The target is an isochorismatase-like domain-containing protein from Rhodospirillales.

Target sequence: MLLSPERSTLVVVDVQERLAPAVHEAGRVVRNAGILLDSAGALGIPVLASEQYPRGLGVTVPTLRERLPADAVFEKIHFACTGEPGFAQRLDTFGRDQIVVCGMEAHVCVLQTVLGLRAMGRTVYLVADAVSSRAPANVELAIARMRANGVEIVSTEMVVFEWLQRAGTPAFKTLSTLIK

Starting minibinder sequence: NEYIEELRRDIRDLIDELYDAVQEAIRNGDSVDELIKDAMGLYGIALFFEFYEFLDVLEDIYREAKRNQ

Here is the predicted structure of the unmutated complex.
Amino acid sequence: MLLSPERSTLVVVDVQERLAPAVHEAGRVVRNAGILLDSAGALGIPVLASEQYPRGLGVTVPTLRERLPADAVFEKIHFACTGEPGFAQRLDTFGRDQIVVCGMEAHVCVLQTVLGLRAMGRTVYLVADAVSSRAPANVELAIARMRANGVEIVSTEMVVFEWLQRAGTPAFKTLSTLIK
Amino acid sequence: NEYIEELRRDIRDLIDELYDAVQEAIRNGDSVDELIKDAMGLYGIALFFEFYEFLDVLEDIYREAKRNQ
């Protein structure tokens, strides 16, 4: 199913100041999550960002935090976002049935969140070039497991172009500069 | 490296603060529910970064808080 801006929510998982430096290719994750956040903002797509125990791991990295709506961040101690009592309720308030997920670690909080959303019957898209882990092998295993469980595997550019739908719109002019 | 050692030091300080907070809550008859969450959060970080020296003390803090929940 193609992504549409009217049906999508973006979830950014645990891209935190004290976690990101330990993660393989964290710069790519931050850059691509930034593109997704800018695109979501331009298209009115609601966003949530999780923070695993930020007293210890710090808050969402500055470059992403500045792109987040004031009330988009939630704290958690479960690895899965779906394990926190308020997450599904918060997600349901958006009335969106396409869940786009990025962040870290691909094989822990991301994987458990994605599979939890699938168990709830949600349509989930994993942005493969906007996730990572400390070890690259765990990224590959996590993506393979998610694909085997009906998760759509996409790239940042695929998400942006599907949300845009066609060239020549004001949004296209703005967002095409982000992906160059 | 310096980043990991700084984090280790800060996590140790949080564990010490948690221990004191649990003892005070028990003494005063205050709720320990949020302190149990702190113990779980710190335990996850200790596992993630392989700070195995903290696991026993965190388990002890968690168990004592649970007994007073």
């Amino acid at each position: 199913m193609l992504l549409s801006p009217e049906r999508s929510t973006l979830v950014v998982v645990d891209v935190q100041e004290r976690l990101a430096p330990a993660v393989h290719e964290a710069g790519r994750v931050v850059r691509n999550a930034g593109i997704l956040l800018d695109s979501a903002g331009a298209l009115g797509i609601p966003v949530l960002a999780s923070e695993q125990y930020p007293r210890g791991l710090g808050v969402t990295v500055p470059t992403l935090r500045e792109r987040l709506p004031a009330d988009a961040v939630f704290e958690k101690i479960h690895f899965a976002c779906t394990g926190e009592p308020g997450f599904a309720q918060r997600l349901d308030t958006f009335g969106r049935d396409q869940i786009v997920v990025c962040g870290m670690e691909a094989h822990v909080c991301v994987l458990q969140t994605v599979l939890g959303l699938r168990a709830m019957g949600r349509t989930v898209y994993l942005v493969a070039d906007a996730v990572s882990s400390r070890a690259p092998a765990n990224v590959e295993l996590a993506i393979a497991r998610m694909r085997a469980n009906g998760v759509e595997i996409v790239s940042t550019e695929m998400v942006v172009f599907e949300w845009l739908q066609r060239a020549g719109t004001p949004a296209f002019k703005t967002l095409s500069t982000l992906i160059k | 490296n310096e980043y990991i050692e700084e984090l280790r030091r800060d996590i140790r300080d949080l564990i010490d603060e948690l221990y004191d907070a649990v003892q005070e809550a028990i003494r005063n008859g205050d709720s320990v529910d949020e302190l149990i969450k702190d113990a779980m959060g710190l335990y996850g970080i200790a596992l993630f970064f392989e700070f195995y020296e903290f696991l026993d003390v965190l388990e002890d803090i968690y168990r004592e808080a649970k007994r007073n929940q």

All structures and shifts in binding described here were predicted by computation, and none was checked by experiment.

## Mutant 1: Y3E and G41A

Together, Y3E and G41A left predicted affinity about the same, so the starting design remained the running best. In the binder's first helix, Tyr3 had rested against target Arg18 and Pro21 and hydrogen-bonded to the Arg18 backbone, whereas Glu3 kept only Pro21. In the second helix, Ala41 reached target Tyr53 and Ile77, which glycine had merely grazed. Packing also lapsed between binder Asp10 and target Arg18, and between binder Met40 and target Ile77. Gains and losses may have cancelled.

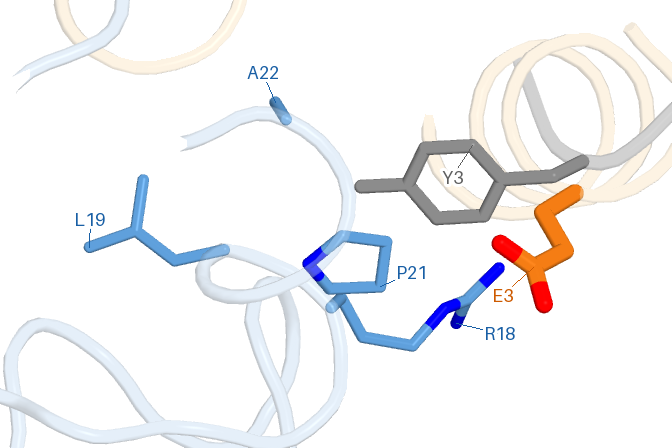
Y3E, with the old side chain in gray, the new one in orange, and target Arg18, Leu19, Pro21 and Ala22 in blue. These views use one predicted model apiece and draw its polar contacts as dashes; only those that persist from model to model count as bonds in the text.

## Mutant 2: F48L

F48L increased predicted affinity and was carried forward. On the binder's second helix, Phe48 had lain against target Leu19, Glu105 and Arg134. Leucine settled against target Phe79 and Val108 instead, keeping the backbone hydrogen bond to Arg134. The smaller, branched side chain probably suited this hydrophobic patch, enough to outweigh lost packing of binder Asp10 with target Arg18 and binder Lys37 with target Ile77.

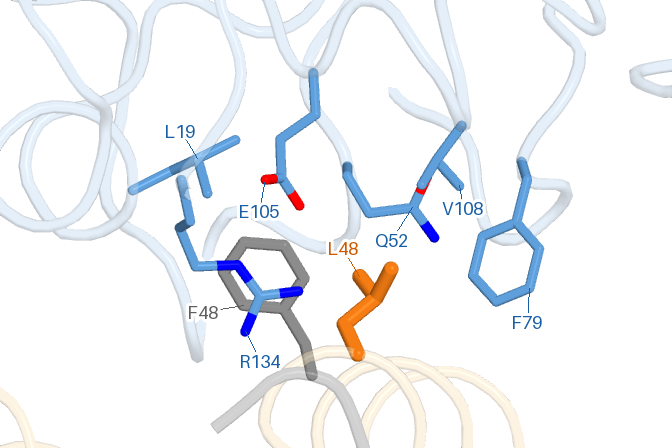
F48L among target Leu19, Phe79, Glu105, Val108 and Arg134.

## Mutant 3: M40R

With M40R, predicted affinity was essentially unchanged, and the edit was dropped. Arginine leaned on target Ile77 from the second helix as methionine had, suggesting that its aliphatic stem could do the same job.

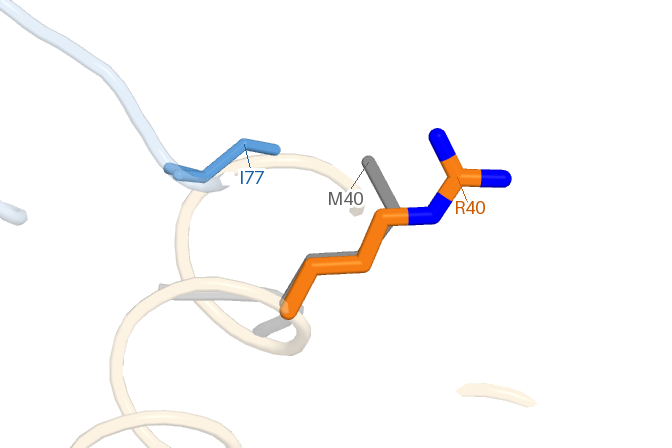
M40R beside target Ile77.

## Mutant 4: K37Y

Predicted affinity increased with K37Y, which joined F48L in the running best. Lys37, on the binder's second helix, had only brushed target Tyr53 and Ile77. Tyrosine packed against both and against target Glu75, to which it also hydrogen-bonded. A ring tipped with a hydroxyl plausibly matched this site, where nonpolar surface lies beside a carboxylate.

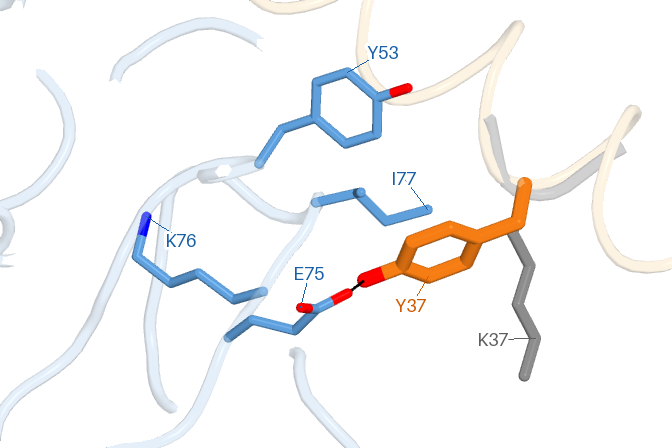
K37Y with target Tyr53, Glu75, Lys76 and Ile77.

## Mutant 5: V32T and L48F

The pair V32T and L48F decreased predicted affinity and was set aside. Binder position 32 had no lasting contact with the target as either residue. Phe48 retained leucine's contacts and added target Gln52, Leu57 and Cys109, so touching more residues was no guarantee of improvement. The ring may have crowded the site, although threonine could also have unsettled the binder's second helix.

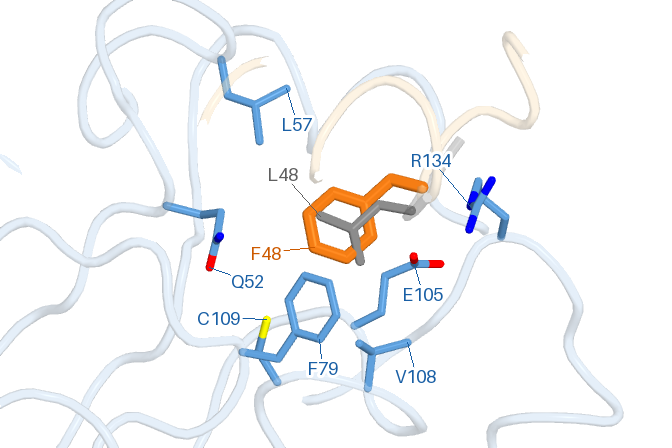
L48F surrounded by target Gln52, Leu57, Phe79, Val108, Cys109 and Arg134.

## Mutant 6: L48Y

L48Y brought a decrease in predicted affinity, so the binder kept Leu48. Tyrosine preserved the contacts with target Phe79, Val108 and Arg134, and added packing and a hydrogen bond with target Glu105. That bond apparently did not repay the cost of fitting a larger ring and a polar group into the site.

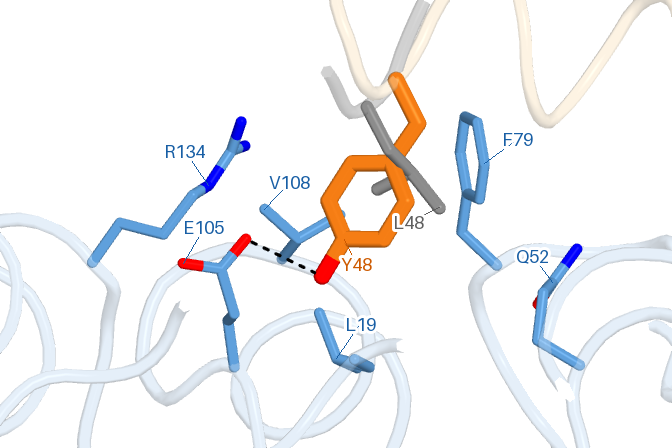
L48Y near target Phe79, Glu105, Val108 and Arg134.

## Mutant 7: M40E and L48F

Combining M40E with L48F decreased predicted affinity sharply, and neither edit was kept. Binder Glu40 still met target Ile77. Binder Phe48 held on to target Val108 and Arg134 but lost Phe79, and binder Tyr37 stopped packing against target Glu75. The decrease exceeded that of mutant 5, which also carried L48F, hinting that a negative charge at position 40 added a penalty, though this pair could not establish it.

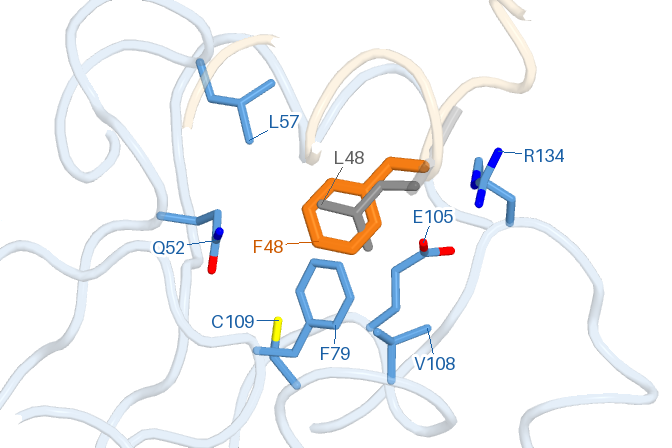
L48F with target Gln52, Phe79, Val108 and Arg134.

## Mutant 8: Y37R and M40Q

Y37R and M40Q made little difference to predicted affinity, and the running best stood. Binder Arg37 gave up target Tyr53 and Glu75, stayed against Ile77 and formed a salt bridge with Glu84, while binder Gln40 preserved methionine's contact with Ile77. Elsewhere, binder Tyr3 gained hydrogen bonds to the backbone of target Pro21 and Ala22, and binder Phe49 parted from target Arg134. The new polar contacts may have offset what was lost.

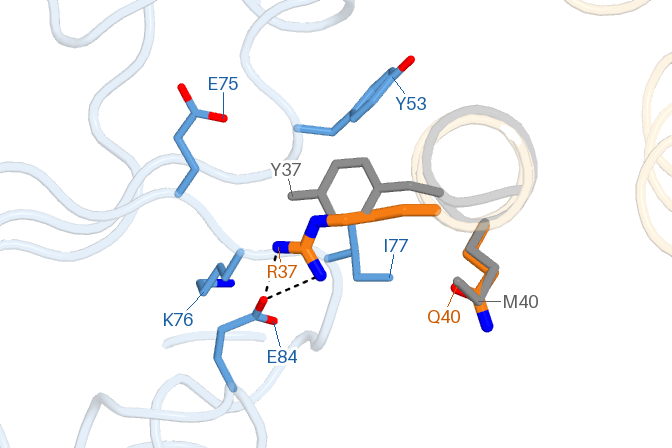
Y37R and M40Q with target Tyr53, Glu75, Ile77 and Glu84.

## Mutant 9: L42N

After L42N, predicted affinity decreased steeply, and the edit was discarded. Leu42 on the binder's second helix had sat against target Tyr53. The mutant could not be placed reliably on the target, so its contacts are unknown. A short polar amide probably made a poor partner for the aromatic ring, and asparagine may also have weakened the helix.

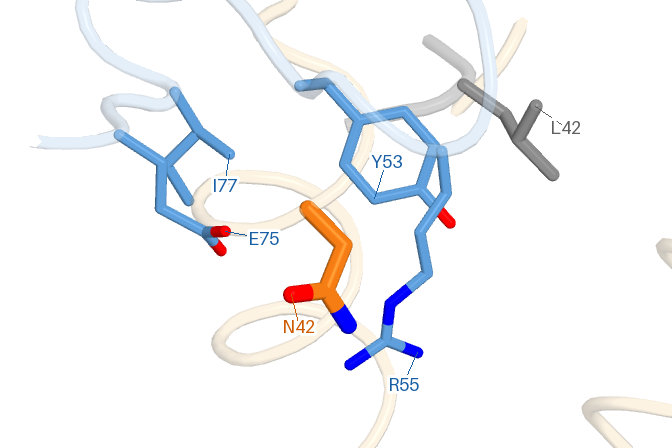
L42N, overlaid on the earlier design's pose, with target Tyr53, Arg55, Glu75 and Ile77.

## Mutant 10: E2G

Predicted affinity held steady with E2G, which was not retained. Neither glutamate nor glycine made a persistent target contact from the start of the binder's first helix, consistent with a position outside the interface.

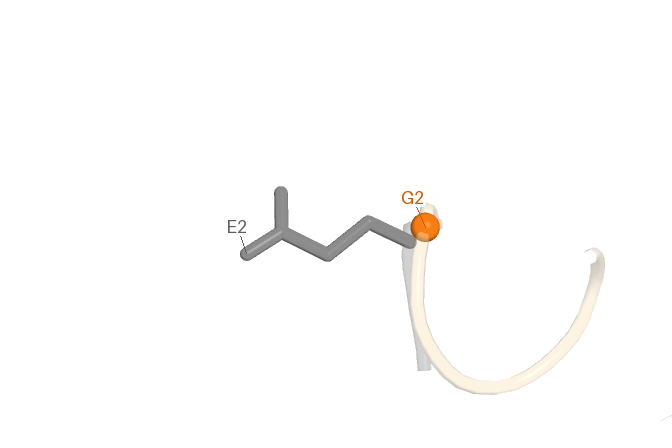
E2G, with no target residue near enough to be drawn.

## Mutant 11: L42V and G44E

L42V with G44E produced a large decrease in predicted affinity, leaving the running best as it was. Binder Val42 still touched target Tyr53. Farther along the second helix, Gly44 had scarcely reached target Phe79, whereas Glu44 lay against Ile77 and Phe79 and hydrogen-bonded to target Gln52. Binder Phe49 also gained target Ala22. These contacts do not explain the result. Partial burial of a carboxylate or valine's weaker preference for helices could be responsible, but the edits were not separated.

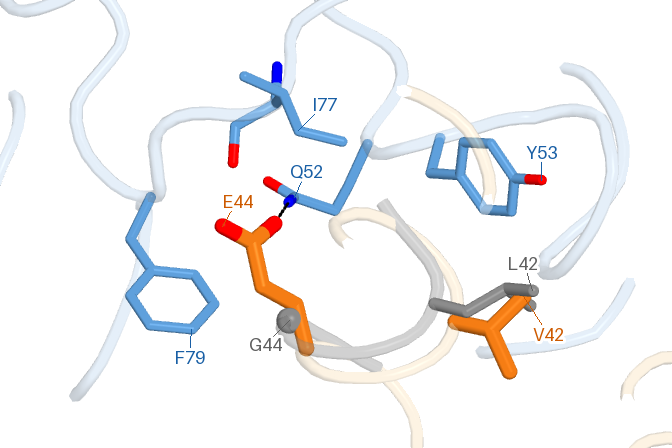
G44E and L42V beside target Gln52, Tyr53, Ile77 and Phe79.

## Mutant 12: E6D and Y37F

When E6D and Y37F were combined, predicted affinity decreased, and both were dropped. Position 6 in the binder's first helix only skimmed target Arg18, before and after. Binder Phe37 stayed against target Tyr53 and Ile77 but lost both the packing and the hydrogen bond with Glu75. The missing hydroxyl is the likelier cause, although a cost from E6D cannot be excluded.

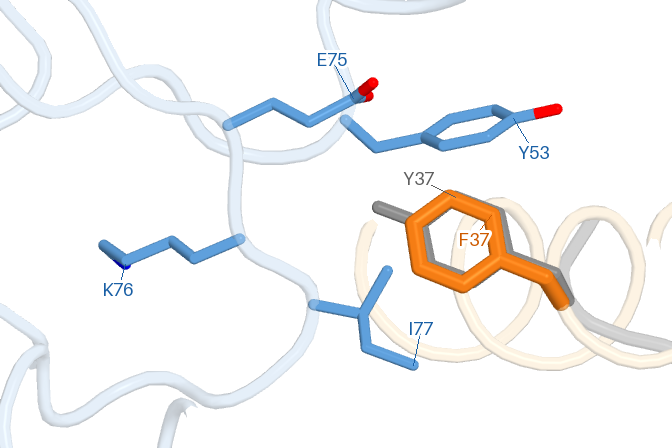
Y37F alongside target Tyr53, Glu75, Lys76 and Ile77.

## Mutant 13: Y3A and G44S

Y3A and G44S together increased predicted affinity, and both entered the running best alongside K37Y and F48L. Binder Ala3 retained little of tyrosine's contact with target Pro21. Binder Ser44 hydrogen-bonded to target Gln52 and packed against Phe79, which glycine had hardly met. Serine thus reached the same polar partner as Glu44 in mutant 11, without the bulk or charge. That is a plausible source of the gain, but neither edit was tested alone.

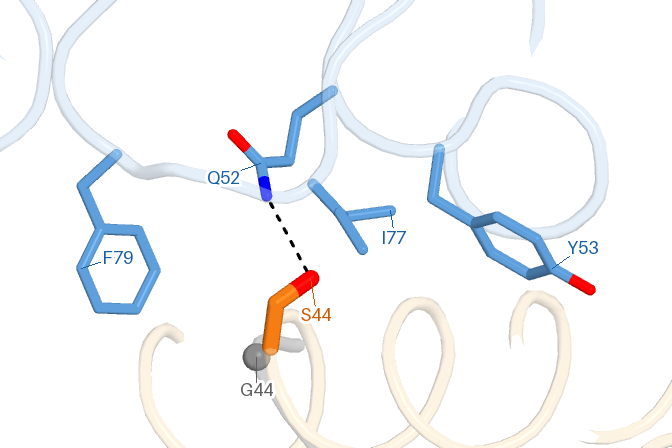
G44S with target Gln52, Tyr53, Ile77 and Phe79.

## Mutant 14: I45V

I45V had no appreciable effect on predicted affinity, so isoleucine stayed. From the binder's second helix, Ile45 had covered target Tyr53, Gly56 and Leu57. The shorter valine lost Gly56 but kept the other two, which may be the contacts that matter most here.

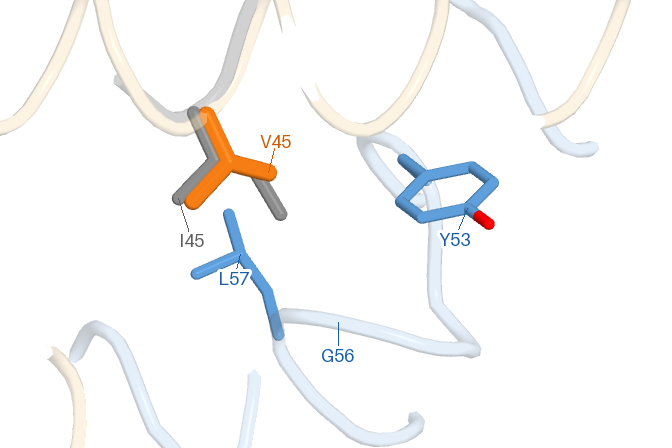
I45V next to target Tyr53, Gly56 and Leu57.

## Mutant 15: A3D

With A3D, predicted affinity stayed level, and the binder kept Ala3. Aspartate made fuller contact with target Pro21 than alanine had, yet to no evident benefit, suggesting that this edge of the interface contributed little.

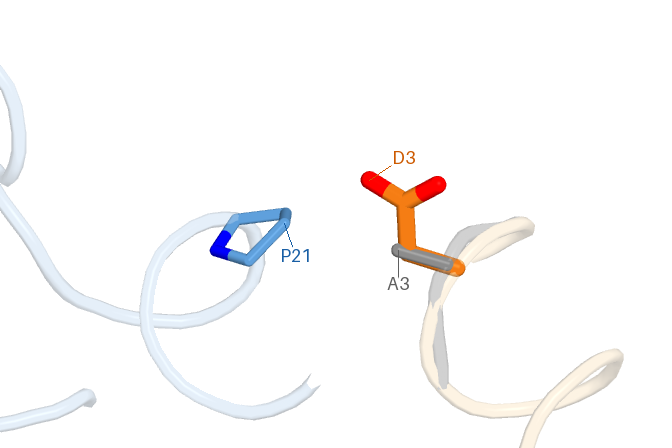
A3D beside target Pro21.

## Mutant 16: L48F

Made on its own, L48F decreased predicted affinity and was not adopted. Binder Phe48 kept target Phe79 and Val108 and the backbone hydrogen bond to Arg134, while exchanging Gln52 for Cys109. With no second edit involved, this reinforced mutants 2 and 6: leucine seemed to fit the site better than either aromatic residue.

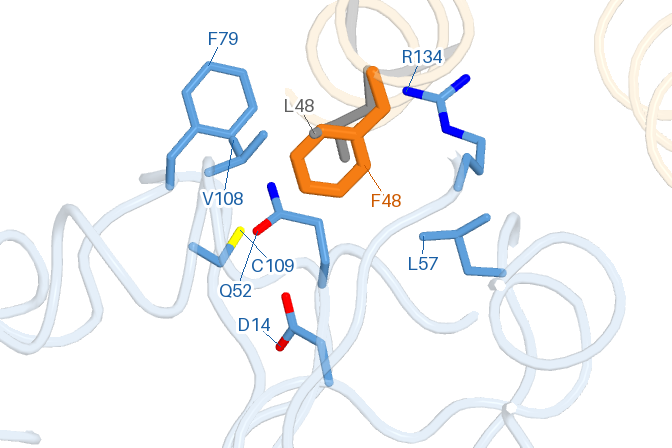
L48F among target Gln52, Phe79, Val108, Cys109 and Arg134.

## Mutant 17: I11Y

I11Y led to a decrease in predicted affinity, and the running best was unchanged. Ile11 in the binder's first helix had nestled against target Gly56, whereas tyrosine found no stable partner. Binder Leu7 also lost target Leu57, although binder Asn1 gained packing and a backbone hydrogen bond with target Ala22, and binder Ala3 closed on target Pro21. The bulky ring may have shifted the helix, trading useful hydrophobic contacts for peripheral ones.

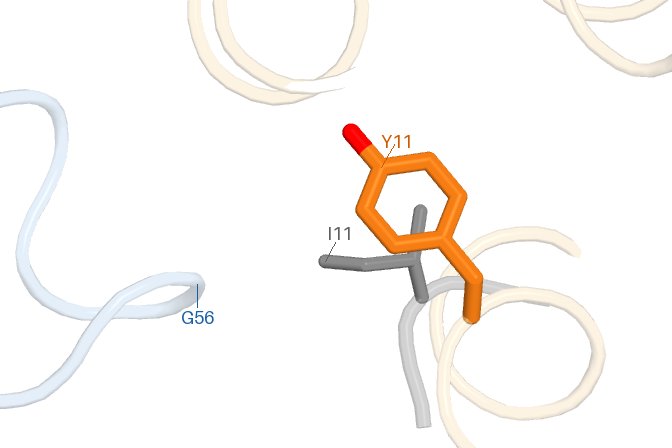
I11Y with target Gly56.

## Mutant 18: M40Q

M40Q alone left predicted affinity much as it was, so methionine remained. Binder Gln40 rested on target Ile77, as every residue tried there had. The contact appeared to need only a side chain with some aliphatic length.

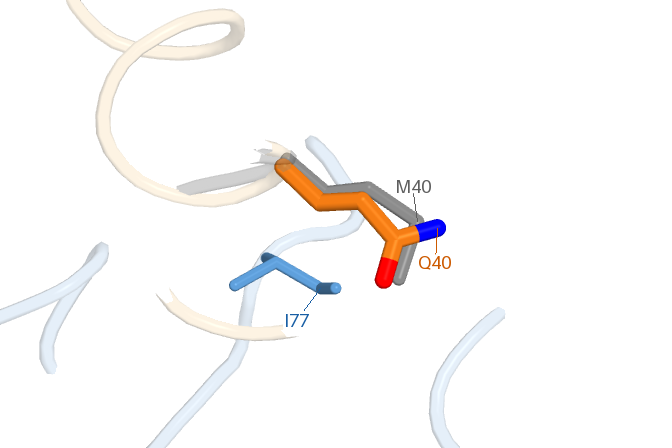
M40Q next to target Ile77.

## The overall best and what the target favors

Mutant 13 was the overall best. It carried Y3A, K37Y, G44S and F48L, with a large increase in predicted affinity over the start and a confidently modelled interface.

Final sequence: NEAIEELRRDIRDLIDELYDAVQEAIRNGDSVDELIYDAMGLYSIALLFEFYEFLDVLEDIYREAKRNQ

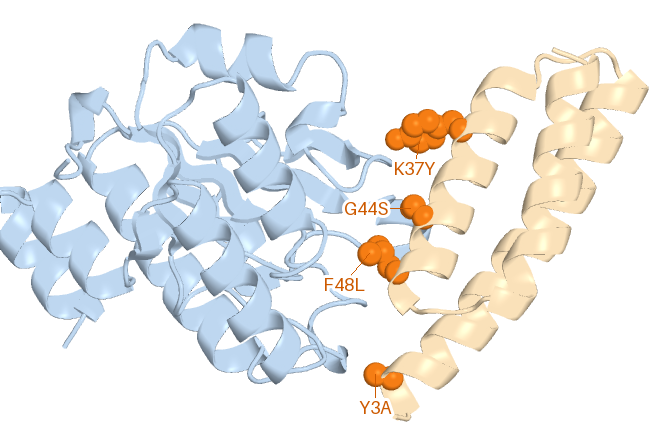
The whole final complex, with the target in pale blue, the binder in pale orange and the side chains that differ from the start as orange spheres.

In the models, the binder's second helix carried most of the interface. The predictions favored leucine at position 48, against target Gln52, Phe79 and Val108, and tyrosine at 37, spanning target Tyr53 and Ile77 and hydrogen-bonding to Glu75. Arginine, tested only with M40Q, was a possible alternative at 37. They also favored keeping binder Leu42 against target Tyr53, and a branched hydrophobic residue, isoleucine or valine, at 45. At 44, a small neutral hydrogen-bonding partner for target Gln52 looked useful, though serine's gain came together with Y3A.

Several unedited binder residues completed the modelled interface, so their preferences remain untested. Asp38 bonded to target Tyr53 and Arg55, Asp10 paired with target Arg18, and Ile4, Leu7, Leu47 and Phe49 supplied hydrophobic packing. Binder positions 2 and 3 appeared permissive, and 40 accepted methionine, arginine or glutamine.

The predictions argued against phenylalanine or tyrosine at binder position 48, tyrosine in place of Ile11, and asparagine at 42. On the weaker evidence of paired edits, they also disfavored glutamate at 40 or 44, valine at 42, and removing the hydroxyl from Tyr37.